User: The target is a bacterial protein annotated as egg lysin (sperm-lysin): MKITWAITSTLSLLLLTGCSIKQEIKPVGMLESKEVCIIQNPAVLNNFLPVYQQALIEKGYKPILKQSPDNVNVCPITSTYTANWRWDMALYMAYANIKVYKNGVLSGEATYDSLSGSANMGKFINGEVKIKELVGQLYP

The starting nanobody is: EVQLVESGGGLVQAGGSLRLSCVASGITDYYRNMAWYRQPPGNERDWVATIQVGETKYADSVKGRFTVSRDNAKNTLYLQMNSLEPEDTATYYCWDNFHKIWGQGTLVTVSS

Backbone model:
């Protein structure tokens, strides 16, 4: 009967930790410039872009904003992003993706995904905190 | 699966009005970020307007003339276009930023 207790505890832990929140980081390798061109995504409202810029500045980079559509060759180091907010008793960032390109080649990517996370209270983490965490893990 | 179907395009004279609709099917969740884009003939797709809970934003070229809205009960996104100009001629597309899907587009032609 002690084994039944352990199985129950393991199942509860799995439900709390993993079935709805995923985070994958492919860090960018060495960057030869501090200038990072960010292609603005007007379909992403809220303060994603200002927080992304600030997180880069805090790591010693110089973000430069671009408005052209998906032209990842616009700069030697170019980044794209997208994010989605959802409502479930509170507003939360349900998805975020940041890509970094070196000379037009995808060189780093961060993804945060809580889309099935209605039971996972971790989905209510402040979106600004999550964005800063992703940038911290993505950029050297 | 989620699909977007735009309607309401057509031929209209300059100064006229049209209302575009984008009906989403298969959606069971609250949408946060949906948008309208347009593609003028021979050009790239340009952003027009975005809507999320409690917030809208417009491209400078359409501010004051276009209004984006939604009816969650009908799963429908709207674009009210007033004071239309020949430069507004384009195929208009609905974008669901959450599901990352485009509609098929609806053509708007504004004659002078």
């Amino acid at each position: 009967m002690k084994i039944t207790w352990a199985i129950t505890s393991t199942l509860s832990l799995l439900l709390l930790t993993g079935c709805s929140i995923k985070q994958e980081i492919k860090p960018v390798g060495m960057l030869e410039s501090k200038e990072v061109c960010i292609i603005q995504n007007p379909a992403v409202l809220n303060n994603f872009l200002p927080v992304y810029q600030q997180a880069l500045i805090e790591k010693g980079y110089k973000p430069i904003l671009k408005q052209s559509p998906d032209n990842v060759n616009v700069c030697p180091i170019t980044s794209t992003y997208t994010a989605n907010w959802r409502w479930d008793m509170a507003l939360y960032m349900a998805y975020a993706n940041i890509k970094v390109y070196k000379n037009g080649v995808l060189s780093g990517e961060a993804t945060y995904d809580s889309l099935s996370g209605s039971a996972n209270m971790g989905k209510f983490i402040n979106g600004e905190v999550k964005i800063k965490e992703l940038v911290g893990q993505l950029y050297p | 699966e989620v699909q977007l179907v735009e309607s309401g395009g057509g031929l209209v004279q300059a100064g006229g009005s049209l209302r575009l609709s984008c009906v989403a099917s298969g959606i069971t969740d609250y949408y946060r970020n949906m948008a309208w884009y347009r593609q003028p003939p021979g050009n790239e797709r340009d952003w027009v307007a975005t809507i999320q809970v409690g917030e809208t934003k417009y491209a400078d070229s359409v501010k004051g003339r276009f209004t984006v809205s939604r009816d969650n009960a009908k799963n429908t996104l709207y674009l009210q276009m007033n004071s239309l100009e020949p430069e507004d001629t384009a195929t208009y597309y609905c974008w669901d930023n959450f599901h990352k899907i485009w509609g098929q587009g609806t053509l708007v032609t504004v004659s002078s």

How does it sit on the target?

Expert: With each chain numbered sequentially, not by an antibody scheme, framework W47 and CDR2 residues T50, Q52, E55 and K57 cover the target loop from P42 to N46. In CDR1, N33 hydrogen-bonds to the backbone of target A43, and D29 forms a salt bridge with target R86. In CDR3, N97 and F98 lie along the target strand from T82 to R86. All structures and outcomes here are computed, not measured in an experiment.

User: Calling the best design so far the template, what do D29P in CDR1 and F98L in CDR3 do to it?

Expert: Predicted affinity decreases sharply. Proline cannot keep the salt bridge to target R86, and leucine lacks the ring that lies against target N84, R86 and L115. Either loss could matter, but the mutant has no reliable pose to inspect.

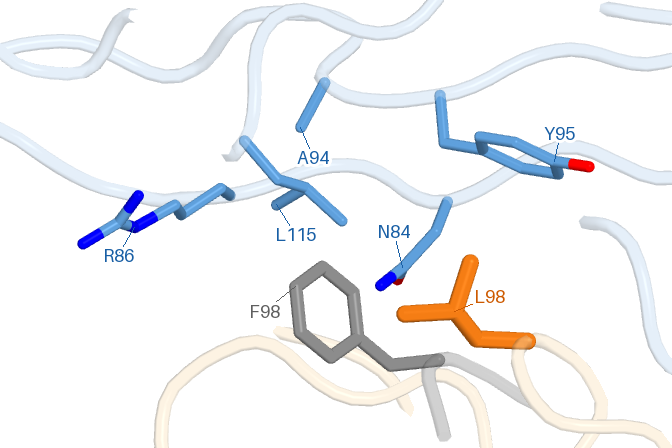
F98L beside target N84, R86 and L115, with the old side chain gray, the new one orange and target residues blue. Dashes in these pictures mark polar contacts in a single prediction; the text follows the consensus of the predictions, so the two can differ.

User: What about Y30I in CDR1 with N97Y in CDR3?

Expert: This is a far poorer predicted binder, and its placement is uncertain. Y30 has no lasting target contact, whereas N97 hydrogen-bonds to target T82, N84 and the A83 backbone. A bulky tyrosine may not fit that polar network, though the round does not separate the mutations.

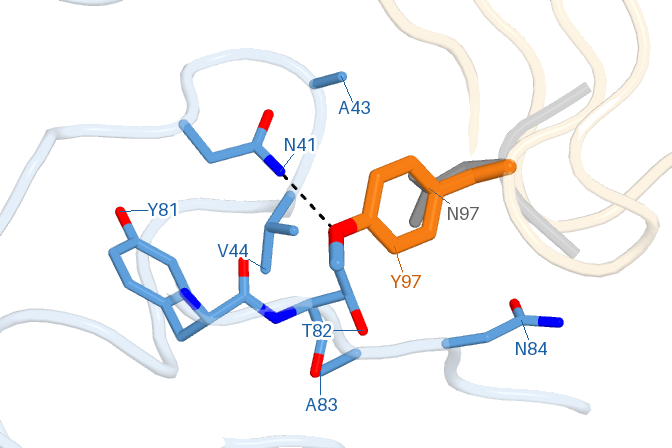
N97Y near target A43, T82, A83 and N84.

User: And Q52D with E55I, both in CDR2?

Expert: The modelled interaction gets much weaker. In the template, both residues rest against target L45, and Q52 hydrogen-bonds to target N46. The pair moves a negative charge and shortens the side chain at 52, but without a dependable pose the cause stays open.

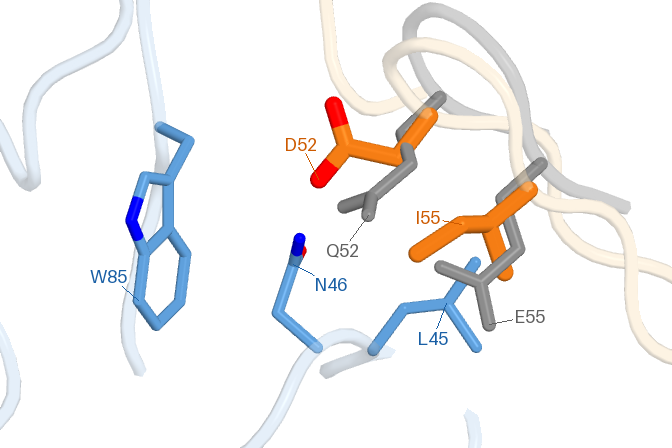
Q52D and E55I with target L45, N46 and W85.

User: What does Y30G do alone?

Expert: Predicted binding is essentially unchanged, so the template stays. Neither tyrosine nor glycine holds a steady contact with the target, which suggests that the ring contributes little.

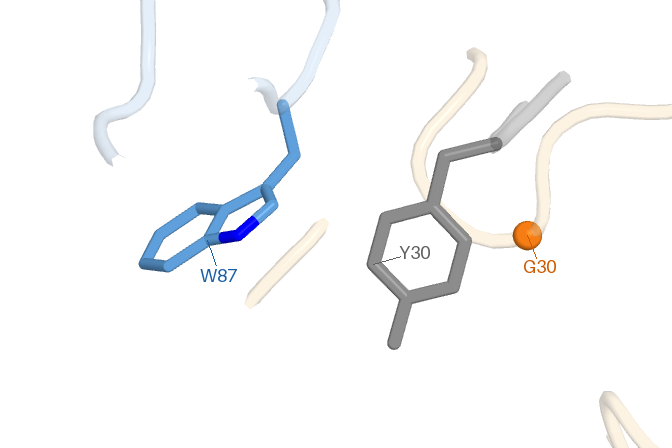
Y30G shown with target W87.

User: And R32G, also in CDR1?

Expert: Predicted affinity holds about level, and the mutation is not kept. Arginine only grazes target W85, and glycine brushes target N84 and W85. The long, charged side chain seems dispensable in this template.

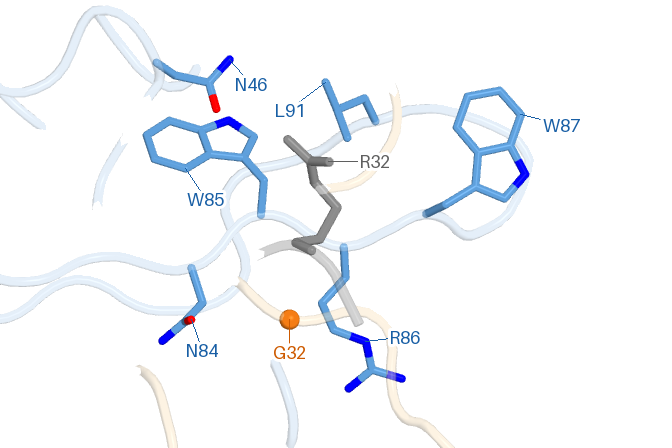
R32G near target N84, W85 and R86.

User: How does its neighbour N33I fare?

Expert: The nanobody is predicted to bind far more weakly, with no trustworthy pose. An isoleucine side chain cannot reproduce the hydrogen bond from N33 to the backbone of target A43. Losing that bond, or crowding the site with a branched hydrocarbon, probably explains the drop.

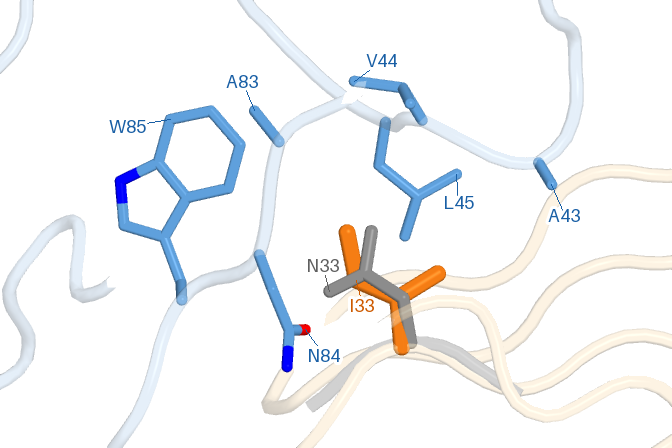
N33I among target A43, V44, A83 and N84.

User: What happens with K57R in CDR2 and K100R in CDR3?

Expert: Predicted binding is reduced. K57 lies against target L45, while K100 only skims target T82 and Y95. Both mutations preserve charge, so arginine's broader tip may be responsible, but the complex is too uncertain to say at which position.

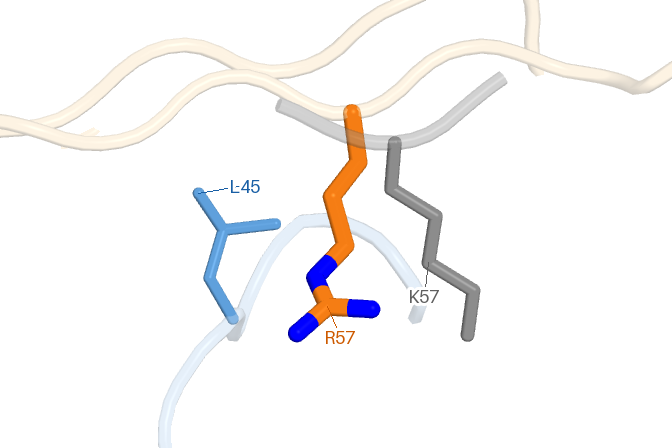
K57R beside target L45.

User: What about D29N and R32L in CDR1?

Expert: There is a large decrease in predicted affinity. Asparagine removes the charge that pairs with target R86, and leucine puts a hydrophobic group where arginine lightly meets target W85. The lost salt bridge is one candidate, but no reliable pose emerges, and tolerating glycine at 32 does not imply tolerating leucine.

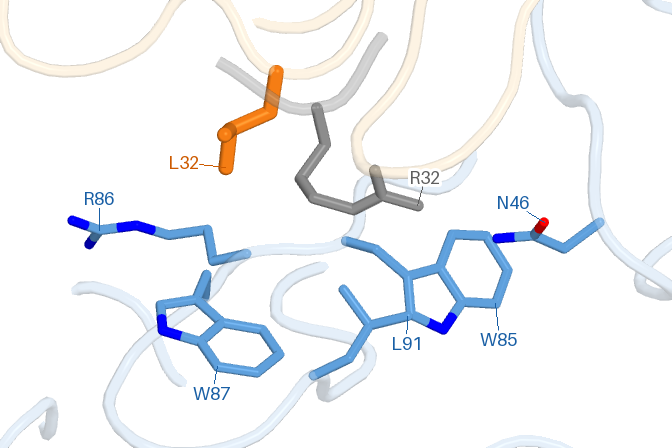
R32L near target W85, R86 and W87.

User: And Y31D in CDR1 with N97D in CDR3?

Expert: This design is predicted to bind much more tightly and becomes the template. Y31 has no steady contact, but D31 lies against target R86, whose positive charge should suit it. D97 keeps the contacts with target A43 and T82, and trades hydrogen bonds to target A83 and N84 for one to target N41.

Nearby, N33 gains hydrogen bonds to target A83 and N84, while F98 leaves target N84 and R86 for target Y95. The gain belongs to the pair, since neither mutation is tested alone.

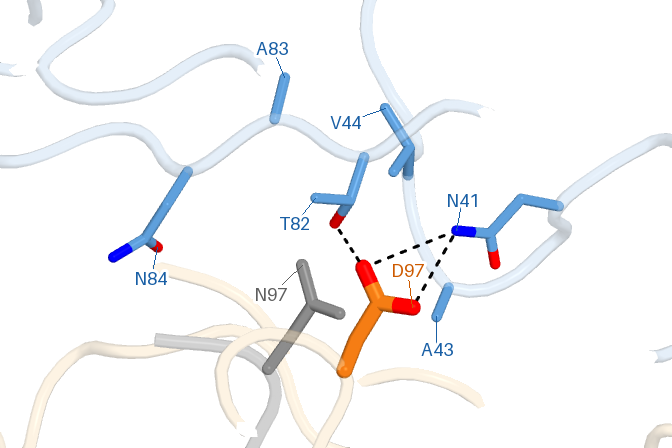
N97D with target N41, A43, T82 and N84.

User: What does A35W in CDR1 do to this template?

Expert: Predicted binding is greatly reduced, and the nanobody cannot be placed with confidence. The alanine only just reaches target A43. Tryptophan probably needs far more room than that spot offers, so a light contact need not signal a cavity to fill.

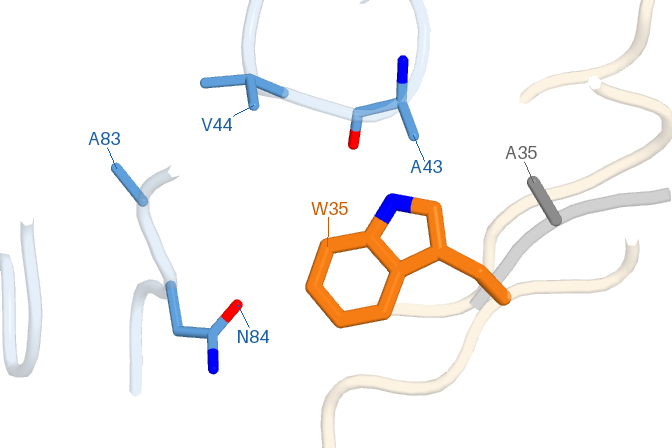
A35W near target A43, V44, A83 and N84.

User: What about E55I by itself?

Expert: The modelled interaction is about as strong as before, and E55 stays. Both side chains lean on target L45, so that contact apparently needs no charge and gains little from a more hydrophobic residue.

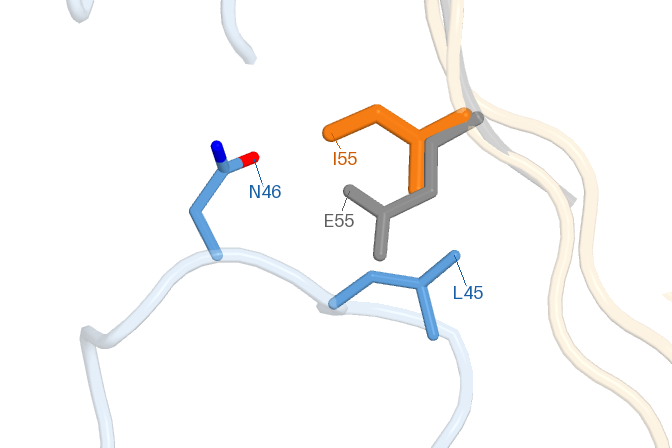
E55I beside target L45 and N46.

User: And the charge reversal K57E?

Expert: Predicted affinity increases, and E57 joins the template. Lysine and glutamate both sit against target L45, so the contacts do not explain the gain. An electrostatic preference for an acid is plausible and is compatible with the earlier round containing K57R.

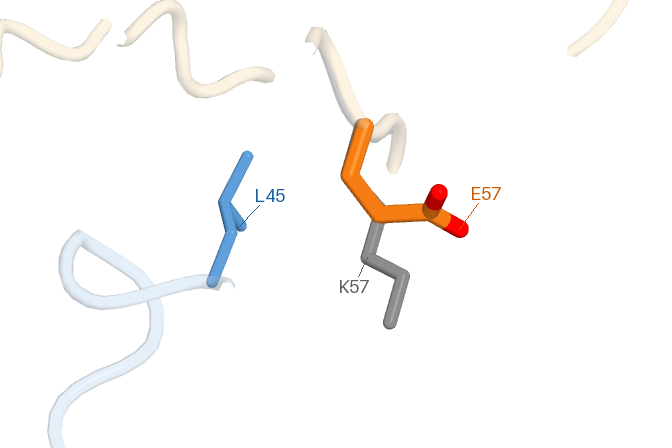
K57E next to target L45.

User: How does Q52D do by itself?

Expert: It gives a better predicted binder and is carried forward. Glutamine's hydrogen bonds to target N46 and the L45 backbone give way to one with the backbone of target W85, and aspartate touches target N84 as well as L45. R32 and N33 settle against target N84, and A35 against target A43. In exchange, D29 loses its salt bridge, N33 its bond to target A83, and T50 its contact with target L45.

The shorter side chain may allow a closer fit to the strand. Since Q52D with E55I greatly weakens predicted binding in the starting design, its effect seems to depend on the surrounding residues.

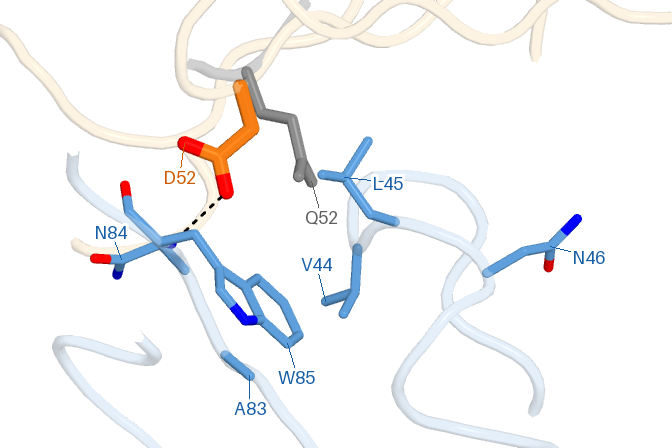
Q52D among target L45, N46, N84 and W85.

User: What comes of E55R in CDR2 with D97P in CDR3?

Expert: Predicted affinity decreases steeply. R55 still meets target L45. P97 keeps contact with target A43 and has a backbone hydrogen bond to target T82, but the bond to target N41 is gone. D52 also loses its hold on target N84 and W85, although D29 regains its salt bridge and N33 gains hydrogen bonds. Either losing the carboxylate at 97 or reversing the charge at 55 could be responsible.

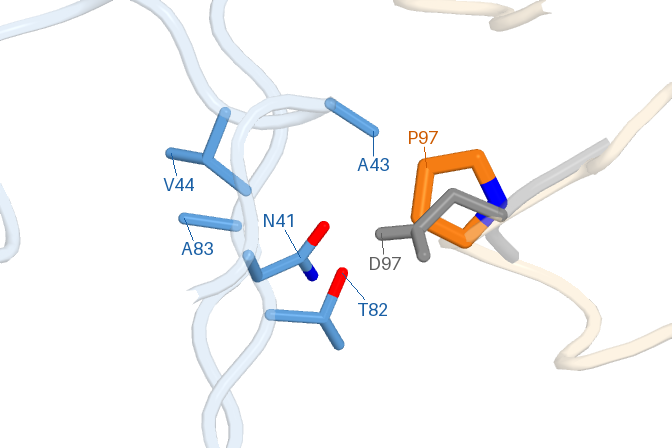
D97P near target N41, A43 and T82.

User: And D29G with N33D in CDR1?

Expert: The modelled interaction becomes far weaker. Glycine gives up only a faint contact with target R86. D33 hydrogen-bonds to target N84 but not to the backbone of target A43, and the bonds from D52 and E57 to the target backbone disappear. Aspartate lacks asparagine's side-chain hydrogen-bond donor, as does isoleucine, which could explain both results at 33, though D29G may contribute.

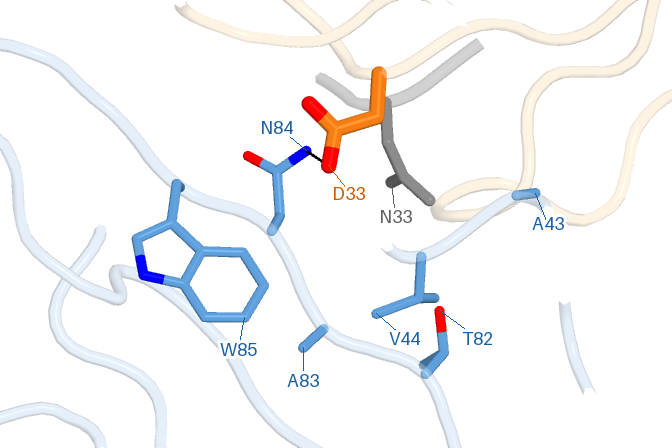
N33D with target A43, A83, N84 and W85.

User: What about V53T in CDR2 with F98K in CDR3?

Expert: The design is predicted to bind more weakly, so the template stands. Threonine keeps valine's contacts with target W85, R86 and L91, reaches target W87 and hydrogen-bonds to the backbone of target W85. Lysine, like phenylalanine, touches target Y95. Other hydrogen bonds form, while R32, A35 and D52 lose some packing. Both mutations make hydrophobic contacts more polar, which may cost more than the new bonds return.

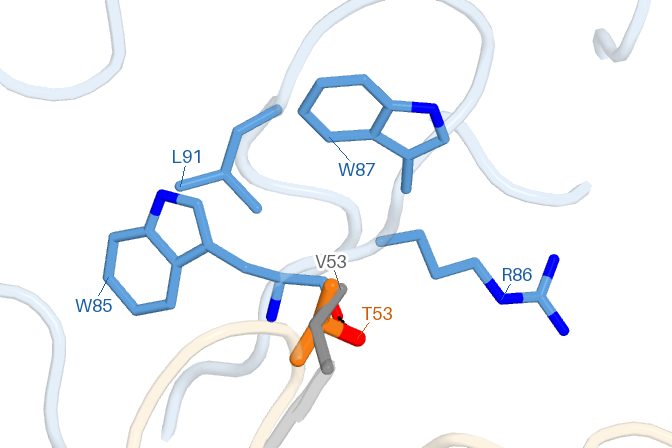
V53T beside target W85, R86, W87 and L91.

User: Which design comes out best overall?

Expert: The one carrying Y31D, Q52D, K57E and N97D, which has a confidently modelled interface and is predicted to bind far more tightly than the start: EVQLVESGGGLVQAGGSLRLSCVASGITDYDRNMAWYRQPPGNERDWVATIDVGETEYADSVKGRFTVSRDNAKNTLYLQMNSLEPEDTATYYCWDDFHKIWGQGTLVTVSS

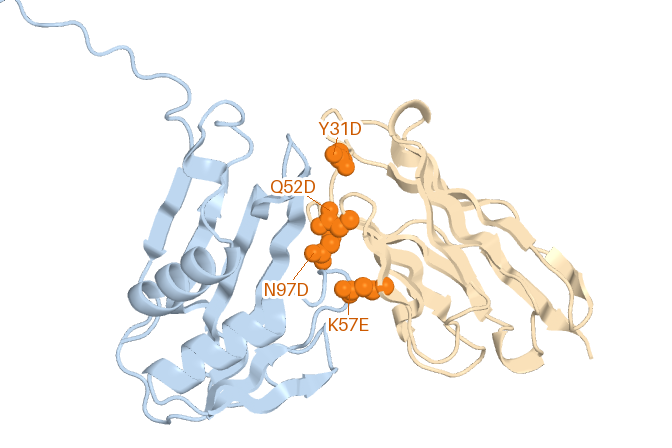
The final complex, with the target pale blue, the binder pale orange and side chains that differ from the start as orange spheres.

User: What does this target want from a binder?

Expert: The predictions favor acidic side chains at particular sites: D31 by target R86 together with D97 bonding to target N41 and T82, E57 against target L45 and N46, and, with those in place, D52 at the backbone of target W85. They also favor keeping asparagine at 33 for the backbone of target A43, and a small residue at 35.

W47 and T50 hold target P42 but are untested. Hydrophobic residues appear preferable at 53, against target W85 and L91, and at 98, against target Y95, although they are only tested together in this setting. Glycine at 30 or 32 and isoleucine at 55 make little difference where tried alone.

The predictions argue most directly against isoleucine at 33 and tryptophan at 35. Paired mutations also caution against tyrosine or proline at 97, replacing D29, and aspartate at 33, so negative charge seems to help only where the local geometry suits it.